Binder variants against the Streptomyces Mobilization protein

Target sequence: MGEERQIGDADLMDIARDEARARALRKSLQRLADNPSGNGALQEMAREVLAGRVGLREALRVGAYSDALGERIAQARQEYEQQSPEERERQRAEAERYLEAQRAEIEQERQEAAERSRGAHHRPRHSGHDWKL

Starting binder sequence: SPPPGALSAPERVLAQVVFEILLDDPSRPLRIRKRFLRRNLEFLLSLSEDKPRKGRILEAIIAAP

The two are predicted to dock like this:
């Protein structure tokens, strides 16, 4: 996590329109950024966007980035065209379950945050020496 | 994990968002956006489960020169 703060889900809401999609988008960018054996232009693009140095809309105007994305999409299209209807449906259902999992994570985090806020007036005493060691 | 070449679930969201940006990007010539849609029509429709989005894709293809 070097010297720069990475963007959060909220920073992607403009283009994702949905909290679960924003989280999934950020996670997809994180996977690209962390994949050294993948396409180098995609890795660079993902790192630049996650660092907040360029927005995804602006990144799509960079020729090397848009070319790399187009190649990845074309590769995925060729795979899709060779898949059976059953395989296509399995992947669609998996993607839907993935988004449901993101929604569940967000809801759990919201509930945990609300519990912390309700407990803010009654800090536990002597919970150990977390703050010193 | 998905087959090699297939989009993982988070990659499908990235592809969907990229497509939506290209469809709505006023700074790009409409003809270029429509060429991308035409080349990838069936695949892009397969990524979207939202009926209004599918309608926008089809309308953009029909209106293209």
């Amino acid at each position: 996590m070097g010297e720069e703060r990475q963007i959060g889900d909220a920073d992607l809401m403009d283009i994702a329109r949905d909290e679960a999609r924003a989280r999934a988008l950020r996670k997809s960018l994180q996977r690209l950024a962390d994949n050294p054996s993948g396409n180098g232009a995609l890795q660079e693009m993902a790192r630049e966007v996650l660092a907040g140095r360029v927005g995804l809309r602006e990144a799509l105007r960079v020729g090397a980035y848009s070319d790399a994305l187009g190649e990845r999409i074309a590769q995925a299209r060729q795979e899709y065209e060779q898949q059976s209807p059953e395989e296509r449906e399995r992947q669609r259902a998996e993607a839907e379950r993935y988004l449901e999992a993101q929604r569940a994570e967000i809801e759990q985090e919201r509930q945990e945050a609300a519990e912390r806020s309700r407990g803010a007036h009654h800090r536990p005493r002597h919970s150990g020496h977390d703050w010193k060691l | 994990s998905p087959p090699p070449g297939a989009l993982s679930a988070p990659e499908r969201v990235l592809a969907q968002v990229v497509f939506e940006i290209l469809l709505d990007d006023p700074s790009r010539p409409l003809r270029i956006r429509k060429r991308f849609l035409r080349r990838n029509l069936e695949f892009l429709l397969s990524l979207s489960e939202d009926k209004p989005r599918k309608g926008r894709i089809l309308e953009a293809i029909i209106a293209a020169p």

All structures and changes in binding described here are computed predictions, and none has been checked by measurement.

1. Problem: What does the binder mutation p.Glu11Asp do to the starting design, the first baseline? Solution: Predicted affinity is about the same, so the baseline stays. In the binder's first helix, Glu11 forms a salt bridge with target Arg72. The shorter aspartate instead hydrogen-bonds to target Ser28, while binder Phe19 meets target Ile73. These new contacts may offset the lost bridge.

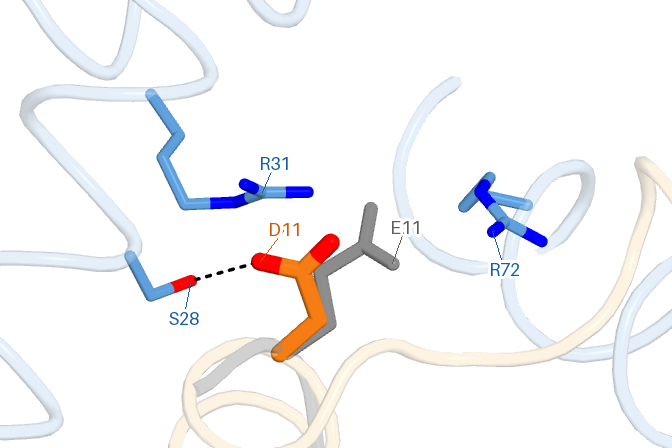
Binder mutation p.Glu11Asp, with the old side chain in gray, the new one in orange, and target Ser28, Arg31 and Arg72 in blue. The close-ups each come from a single predicted structure, whose polar contacts are dashed; the text follows the consensus of the predictions, so the two can differ.

2. Problem: How does p.Val13Arg, in the first helix, fare? Solution: It comes out far behind in the prediction and is dropped. Valine nestles against target Arg21, Ala24 and Leu25. Arginine hydrogen-bonds to the backbone of target Ala16, but loses Leu25 and brings positive charge beside Arg21. Binder Glu20 also loses its salt bridge to that arginine. Repulsion and a poorer nonpolar fit probably both contribute.

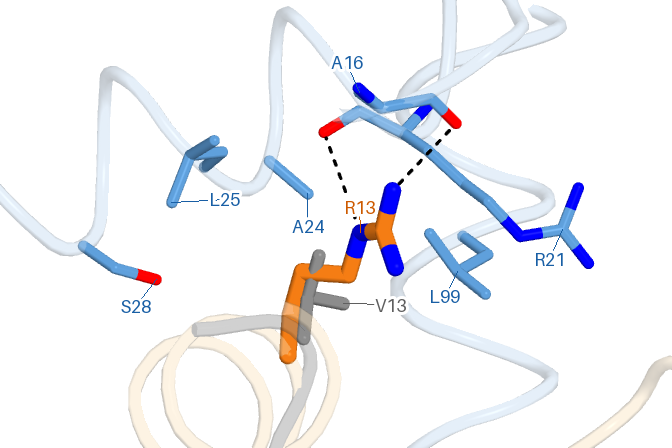
Binder mutation p.Val13Arg among target Ala16, Arg21, Ala24 and Leu25.

3. Problem: What follows from p.Leu22Pro, late in the first helix? Solution: There is a large predicted loss, and leucine stays. Leu22 only grazes target Leu60, and the variant cannot be placed reliably on the target, so its contacts are unknown. Proline lacks the backbone amide hydrogen used in helical bonding, which suggests damage to the helix itself.

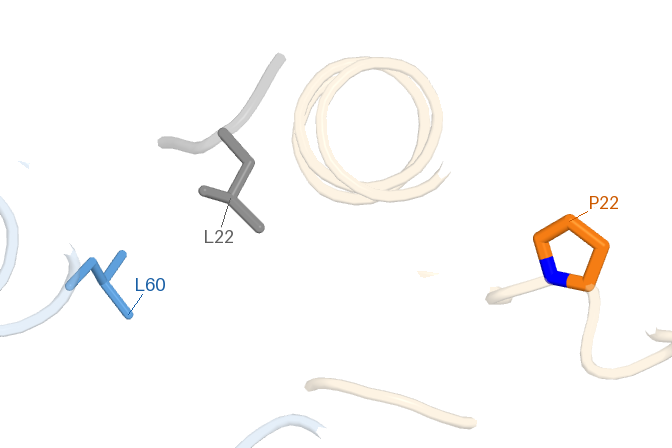
Binder mutation p.Leu22Pro, overlaid on the baseline's pose, near target Leu60.

4. Problem: How does the loop mutation p.Glu49Asn compare with the baseline? Solution: It comes out level in the prediction and is not kept. Binder Glu49 lies near the similarly charged target Glu96, whereas neutral asparagine rests against it. Binder Glu42 gains a salt bridge to target Arg88, but binder Phe43 loses target Ile73. Easing this repulsion brings no evident net benefit.

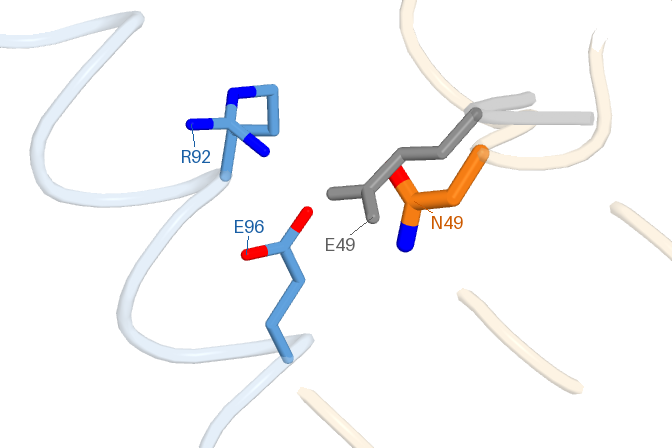
Binder mutation p.Glu49Asn beside target Arg92 and Glu96.

5. Problem: What is the effect of p.Arg28Ile, in the loop after the first helix? Solution: Predicted affinity rises sharply, and this variant becomes the baseline. Arginine hydrogen-bonds to the backbone of target Leu60, while isoleucine lies against target Arg61. Binder Pro29 now meets Arg61 too, binder Asp25 gains a salt bridge to target Arg57, and binder Ala15 reaches target Ile73. Removing positive charge beside these target arginines plausibly lets the loop settle against their nonpolar stems.

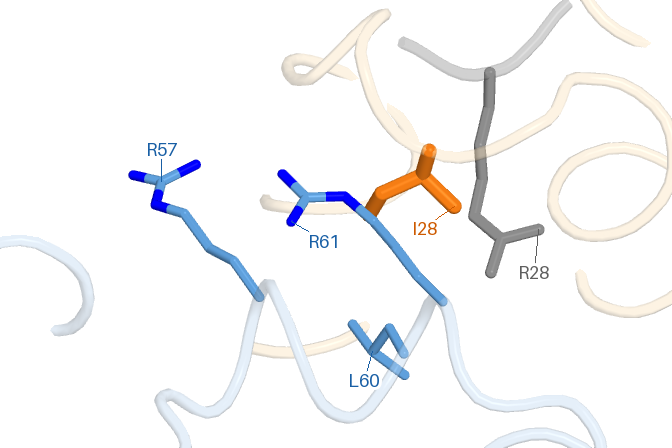
Binder mutation p.Arg28Ile with target Arg57, Leu60 and Arg61.

6. Problem: What does p.Ser8Ala do, just before the first helix? Solution: It is predicted to be harmless, with no gain to carry forward. Serine and alanine both make only glancing contact with target Arg31, so the hydroxyl appears to add little to the interface.

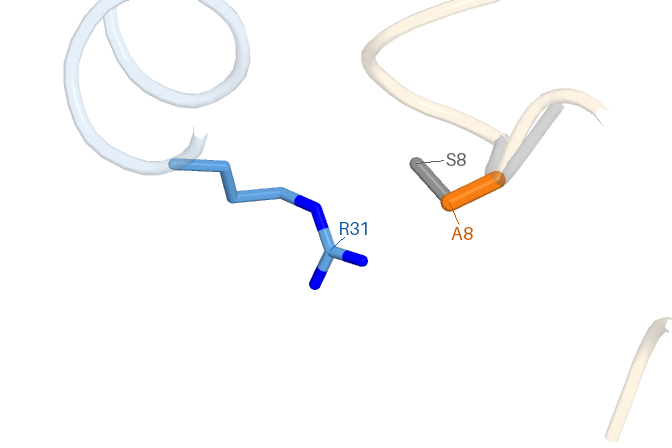
Binder mutation p.Ser8Ala near target Arg31.

7. Problem: How does p.Ala9Pro fare at the start of the first helix? Solution: Predicted binding is essentially unchanged, and the baseline stands. Alanine touches target Ala95 and Tyr98; proline keeps both and adds Glu94. Binder Asp24 also pairs with target Arg17. Proline is generally tolerated at a helix's beginning, where the amide hydrogen is not needed.

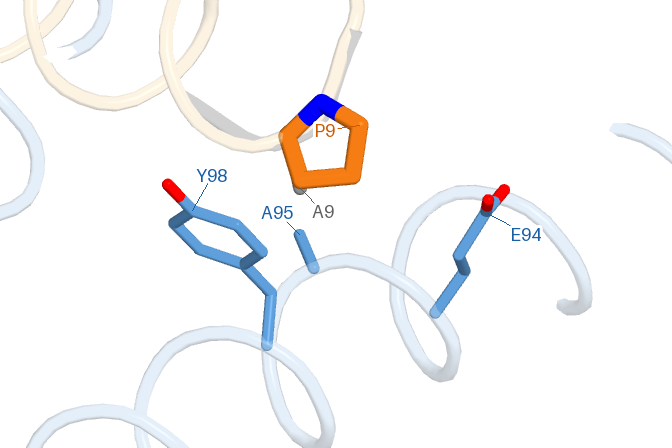
Binder mutation p.Ala9Pro with target Glu94, Ala95 and Tyr98.

8. Problem: What happens with p.Glu20Tyr, in the first helix? Solution: Predicted affinity holds steady, and glutamate is retained. Its salt bridge to target Arg21 gives way to a faint touch from tyrosine, while binder Leu22 settles against target Leu60. The bridge appears dispensable, perhaps because water competes for these charges.

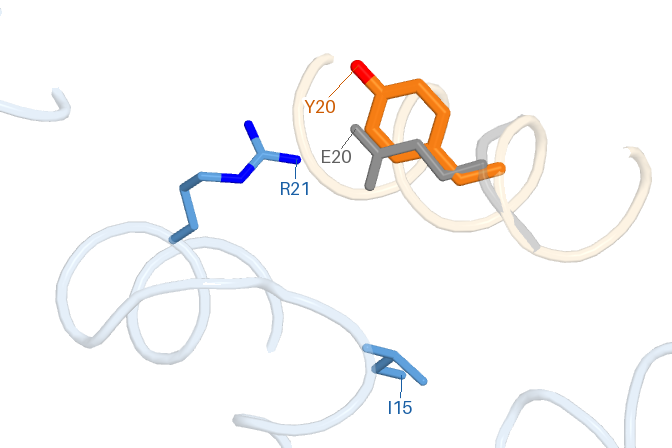
Binder mutation p.Glu20Tyr beside target Ile15 and Arg21.

9. Problem: What comes of placing a charge in the opening loop with p.Ser8Glu? Solution: There is no clear predicted gain or loss, so serine stays. Glutamate turns a marginal contact with target Arg31 into a salt bridge. The cost of ordering and partly dehydrating a flexible side chain may cancel the attraction.

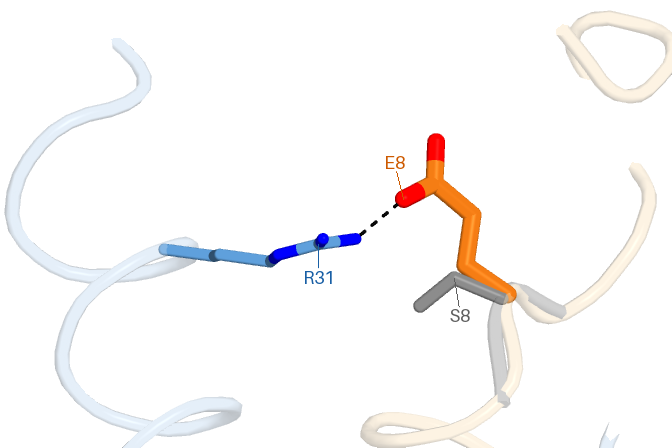
Binder mutation p.Ser8Glu alongside target Arg31.

10. Problem: How does the design respond to p.Leu22Gly? Solution: Predicted binding is much weaker, and the mutation is discarded. Leucine's light touch on target Leu60 disappears, and the binder's second helix loses contacts: Ile32 with target Arg61, Arg35 with target Asp67, and Phe36 with target Leu69. A new bridge from binder Asp25 to target Arg61 does not compensate. Glycine, like proline, disfavors helices, so both results suggest a structural role for Leu22.

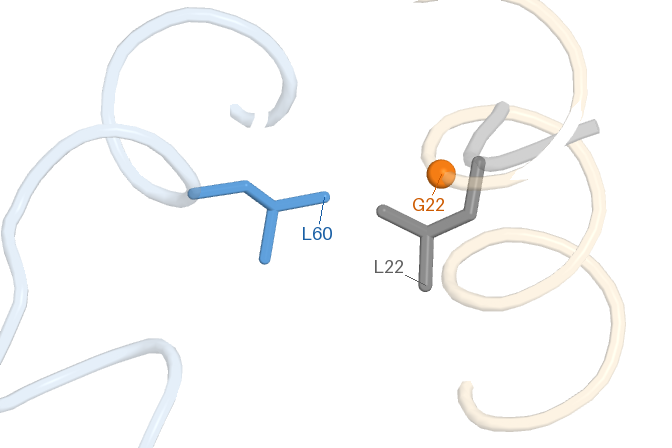
Binder mutation p.Leu22Gly near target Leu60.

11. Problem: What does p.Leu58Ala do in the third helix? Solution: It comes out ahead in the prediction and joins p.Arg28Ile in the baseline. Neither leucine nor alanine makes a lasting contact with the target, so the contacts do not explain this result.

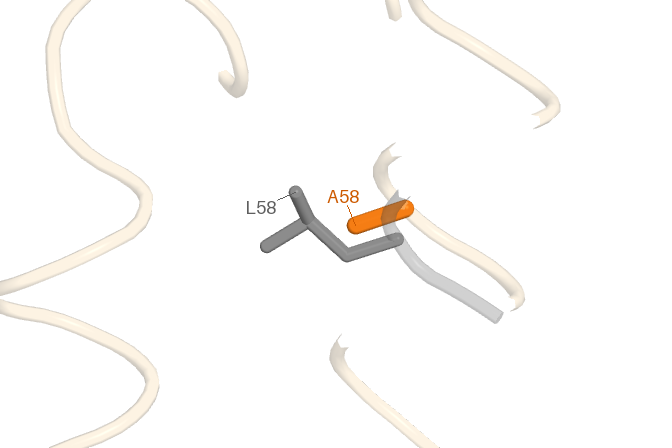
Binder mutation p.Leu58Ala, with no target residue close enough to draw.

12. Problem: How does p.Ala9Pro fare on the baseline containing Ala58? Solution: Predicted affinity again scarcely moves, and Ala9 stays. As before, proline adds target Glu94 to alanine's contacts with Ala95 and Tyr98. A broader contact need not mean stronger predicted binding.

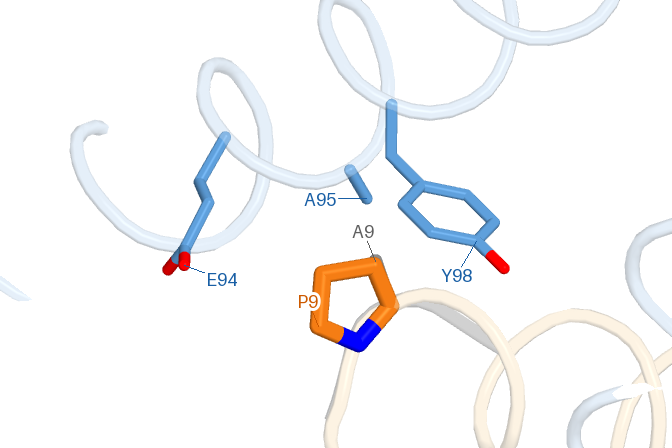
Binder mutation p.Ala9Pro beside target Glu94, Ala95 and Tyr98.

13. Problem: What is the outcome of the loop mutation p.Pro29Glu? Solution: It is predicted to be neutral and is not adopted. Proline leans on target Arg61, whereas glutamate finds no stable partner despite its opposite charge. Binder Pro10 gains target Arg31, and binder Pro3 loses target Glu79. The contact made by Pro29 seems inessential.

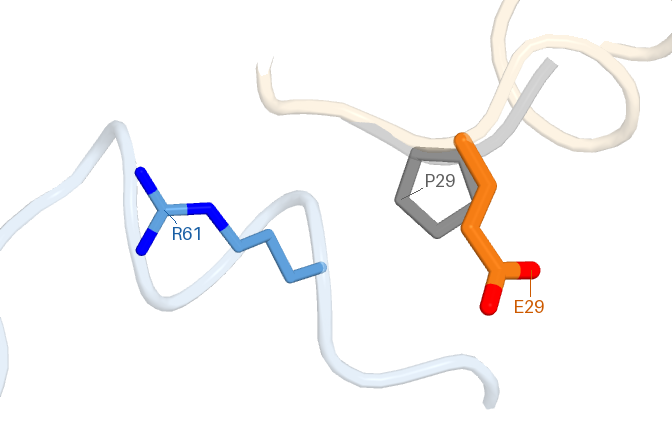
Binder mutation p.Pro29Glu near target Arg61.

14. Problem: How does p.Asn40Thr, in the second helix, compare? Solution: The prediction is roughly a tie, leaving the baseline in place. Both side chains sit against target Ile73, which may explain the tolerance. Elsewhere, binder Pro10 picks up target Arg31 as binder Arg39 leaves target Ala74.

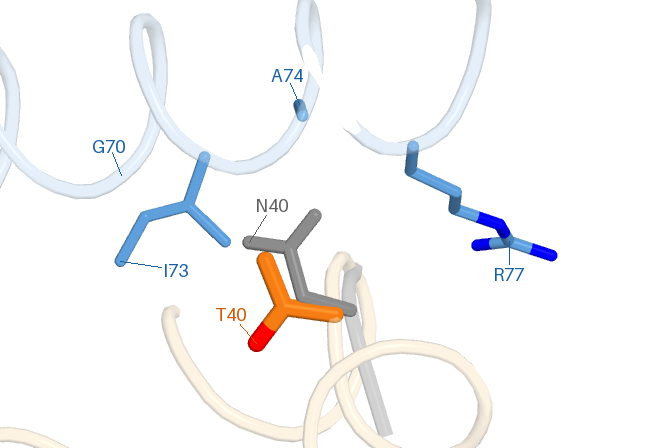
Binder mutation p.Asn40Thr among target Gly70, Ile73, Ala74 and Arg77.

15. Problem: What follows from p.Phe36Ile, also in the second helix? Solution: Predicted binding is stronger, and Ile36 joins Ile28 and Ala58 in the baseline. Phenylalanine spans target Leu69, Gly70 and Ile73, while isoleucine keeps only Gly70. However, binder Ile32 gains target Ser66, binder Asn40 gains target Arg77, and binder Pro10 gains target Arg31, although binder Ala15 loses Ile73. The smaller side chain may let the helix seat better along its length.

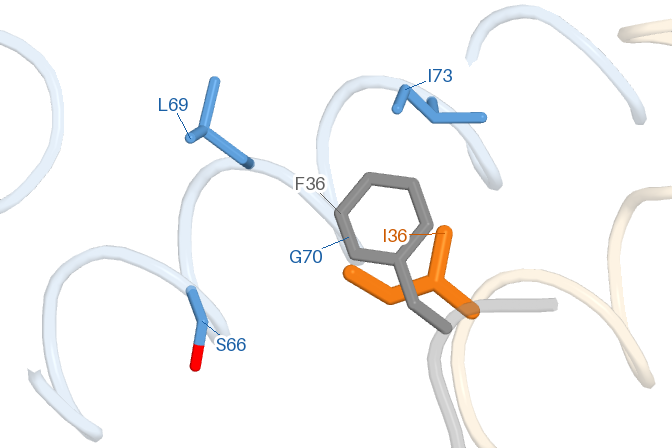
Binder mutation p.Phe36Ile with target Ser66, Leu69, Gly70 and Ile73.

16. Problem: What does p.Ser46Ile do farther along that helix? Solution: Predicted affinity stays about level, so serine remains. Either residue rests against target Tyr80. Binder Val13 gains target Leu99, while binder Asn40 loses its packing against target Arg77. Extra nonpolar bulk here offers no apparent advantage.

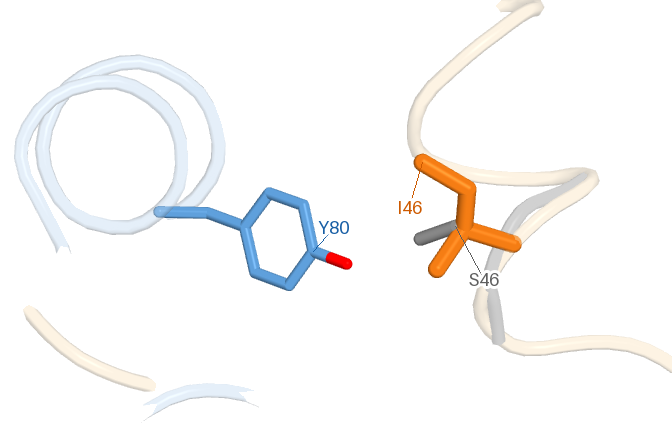
Binder mutation p.Ser46Ile beside target Tyr80.

17. Problem: How does the charge reversal p.Arg39Glu fare in the second helix? Solution: It is predicted to be harmless but is not carried forward. Both residues hydrogen-bond to target Arg77 through their backbone, which probably explains why the side chain's charge matters little.

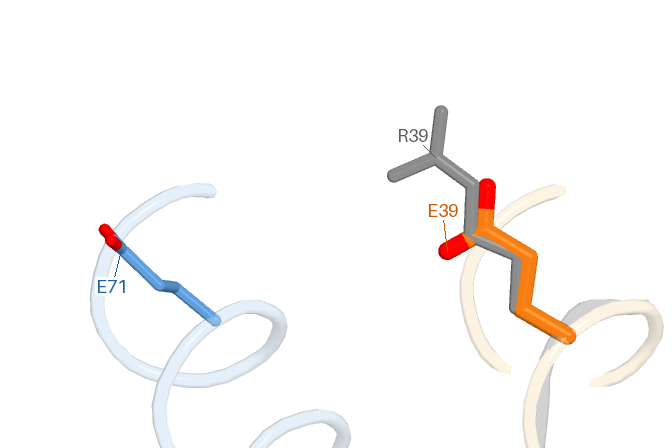
Binder mutation p.Arg39Glu near target Glu71.

18. Problem: What is the effect of p.Glu20Val? Solution: Predicted binding hardly changes, and the baseline holds. Glutamate here forms salt bridges with target Arg17 and Arg21, whereas valine has no persistent partner. Binder Leu22 gains target Leu60, while binder Ile21 and Ile32 lose target Ile15 and Arg61, respectively. As with tyrosine, the acid seems optional.

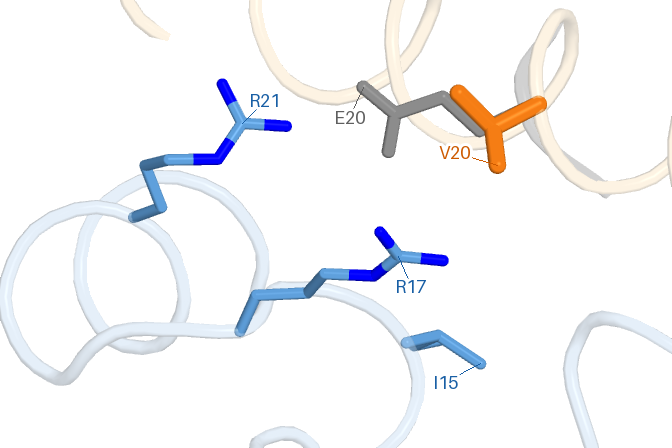
Binder mutation p.Glu20Val with target Ile15, Arg17 and Arg21.

19. Problem: How does p.Leu14Gln, in the first helix, turn out? Solution: It runs even with the baseline in the prediction and is not kept. Glutamine preserves leucine's contact with target Leu25 and also touches and hydrogen-bonds to target Ser28. Binder Val13 trades target Leu25 for Leu99. The hydrogen bond may repay the cost of putting a polar group in nonpolar surroundings.

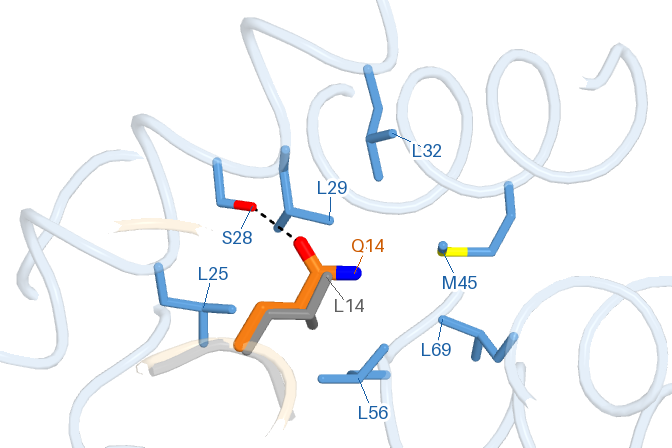
Binder mutation p.Leu14Gln among target Leu25, Ser28, Leu29 and Leu32.

The best design overall carries p.Arg28Ile, p.Phe36Ile and p.Leu58Ala. It comes out far ahead of the start in the prediction, and its interface is modelled with confidence.

Final binder sequence: SPPPGALSAPERVLAQVVFEILLDDPSIPLRIRKRILRRNLEFLLSLSEDKPRKGRIAEAIIAAP

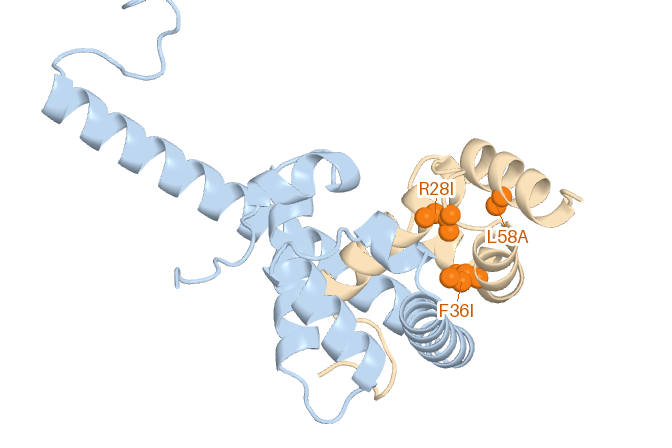
The whole final complex, with the target in pale blue, the binder in pale orange and the side chains that differ from the start as orange spheres.

The predictions favor a largely nonpolar face on the binder's first helix. Binder Val13, Leu14, Val17, Val18 and Ile21 together cover target Ile15, Leu25, Leu56 and Leu60, while binder Ala9 and Pro10 meet target Tyr98. In the second helix, binder Asn40, Phe43 and Leu44 cover the patch formed by target Ile73, Ala76, Arg77 and Tyr80. Several of these binder positions are never varied, so their importance is inferred from contacts alone.

At binder position 28, the predictions strongly prefer uncharged isoleucine to arginine beside target Leu60 and Arg61, with binder Asp25 nearby to pair with target Arg57. At position 36 they prefer isoleucine to the bulkier phenylalanine opposite target Gly70. They also favor alanine over leucine at position 58, away from the interface, for reasons that remain unclear.

Binder positions 8, 9, 11, 20, 29, 39, 40, 46 and 49 tolerate the replacements tried, and position 14 accepts glutamine. Adding or removing a salt bridge at these tolerant positions does little to predicted affinity. The predictions argue most strongly against arginine at binder position 13, where a compact nonpolar side chain suits the surface beside target Arg21, and against proline or glycine at position 22, where leucine appears to support the binder's shape.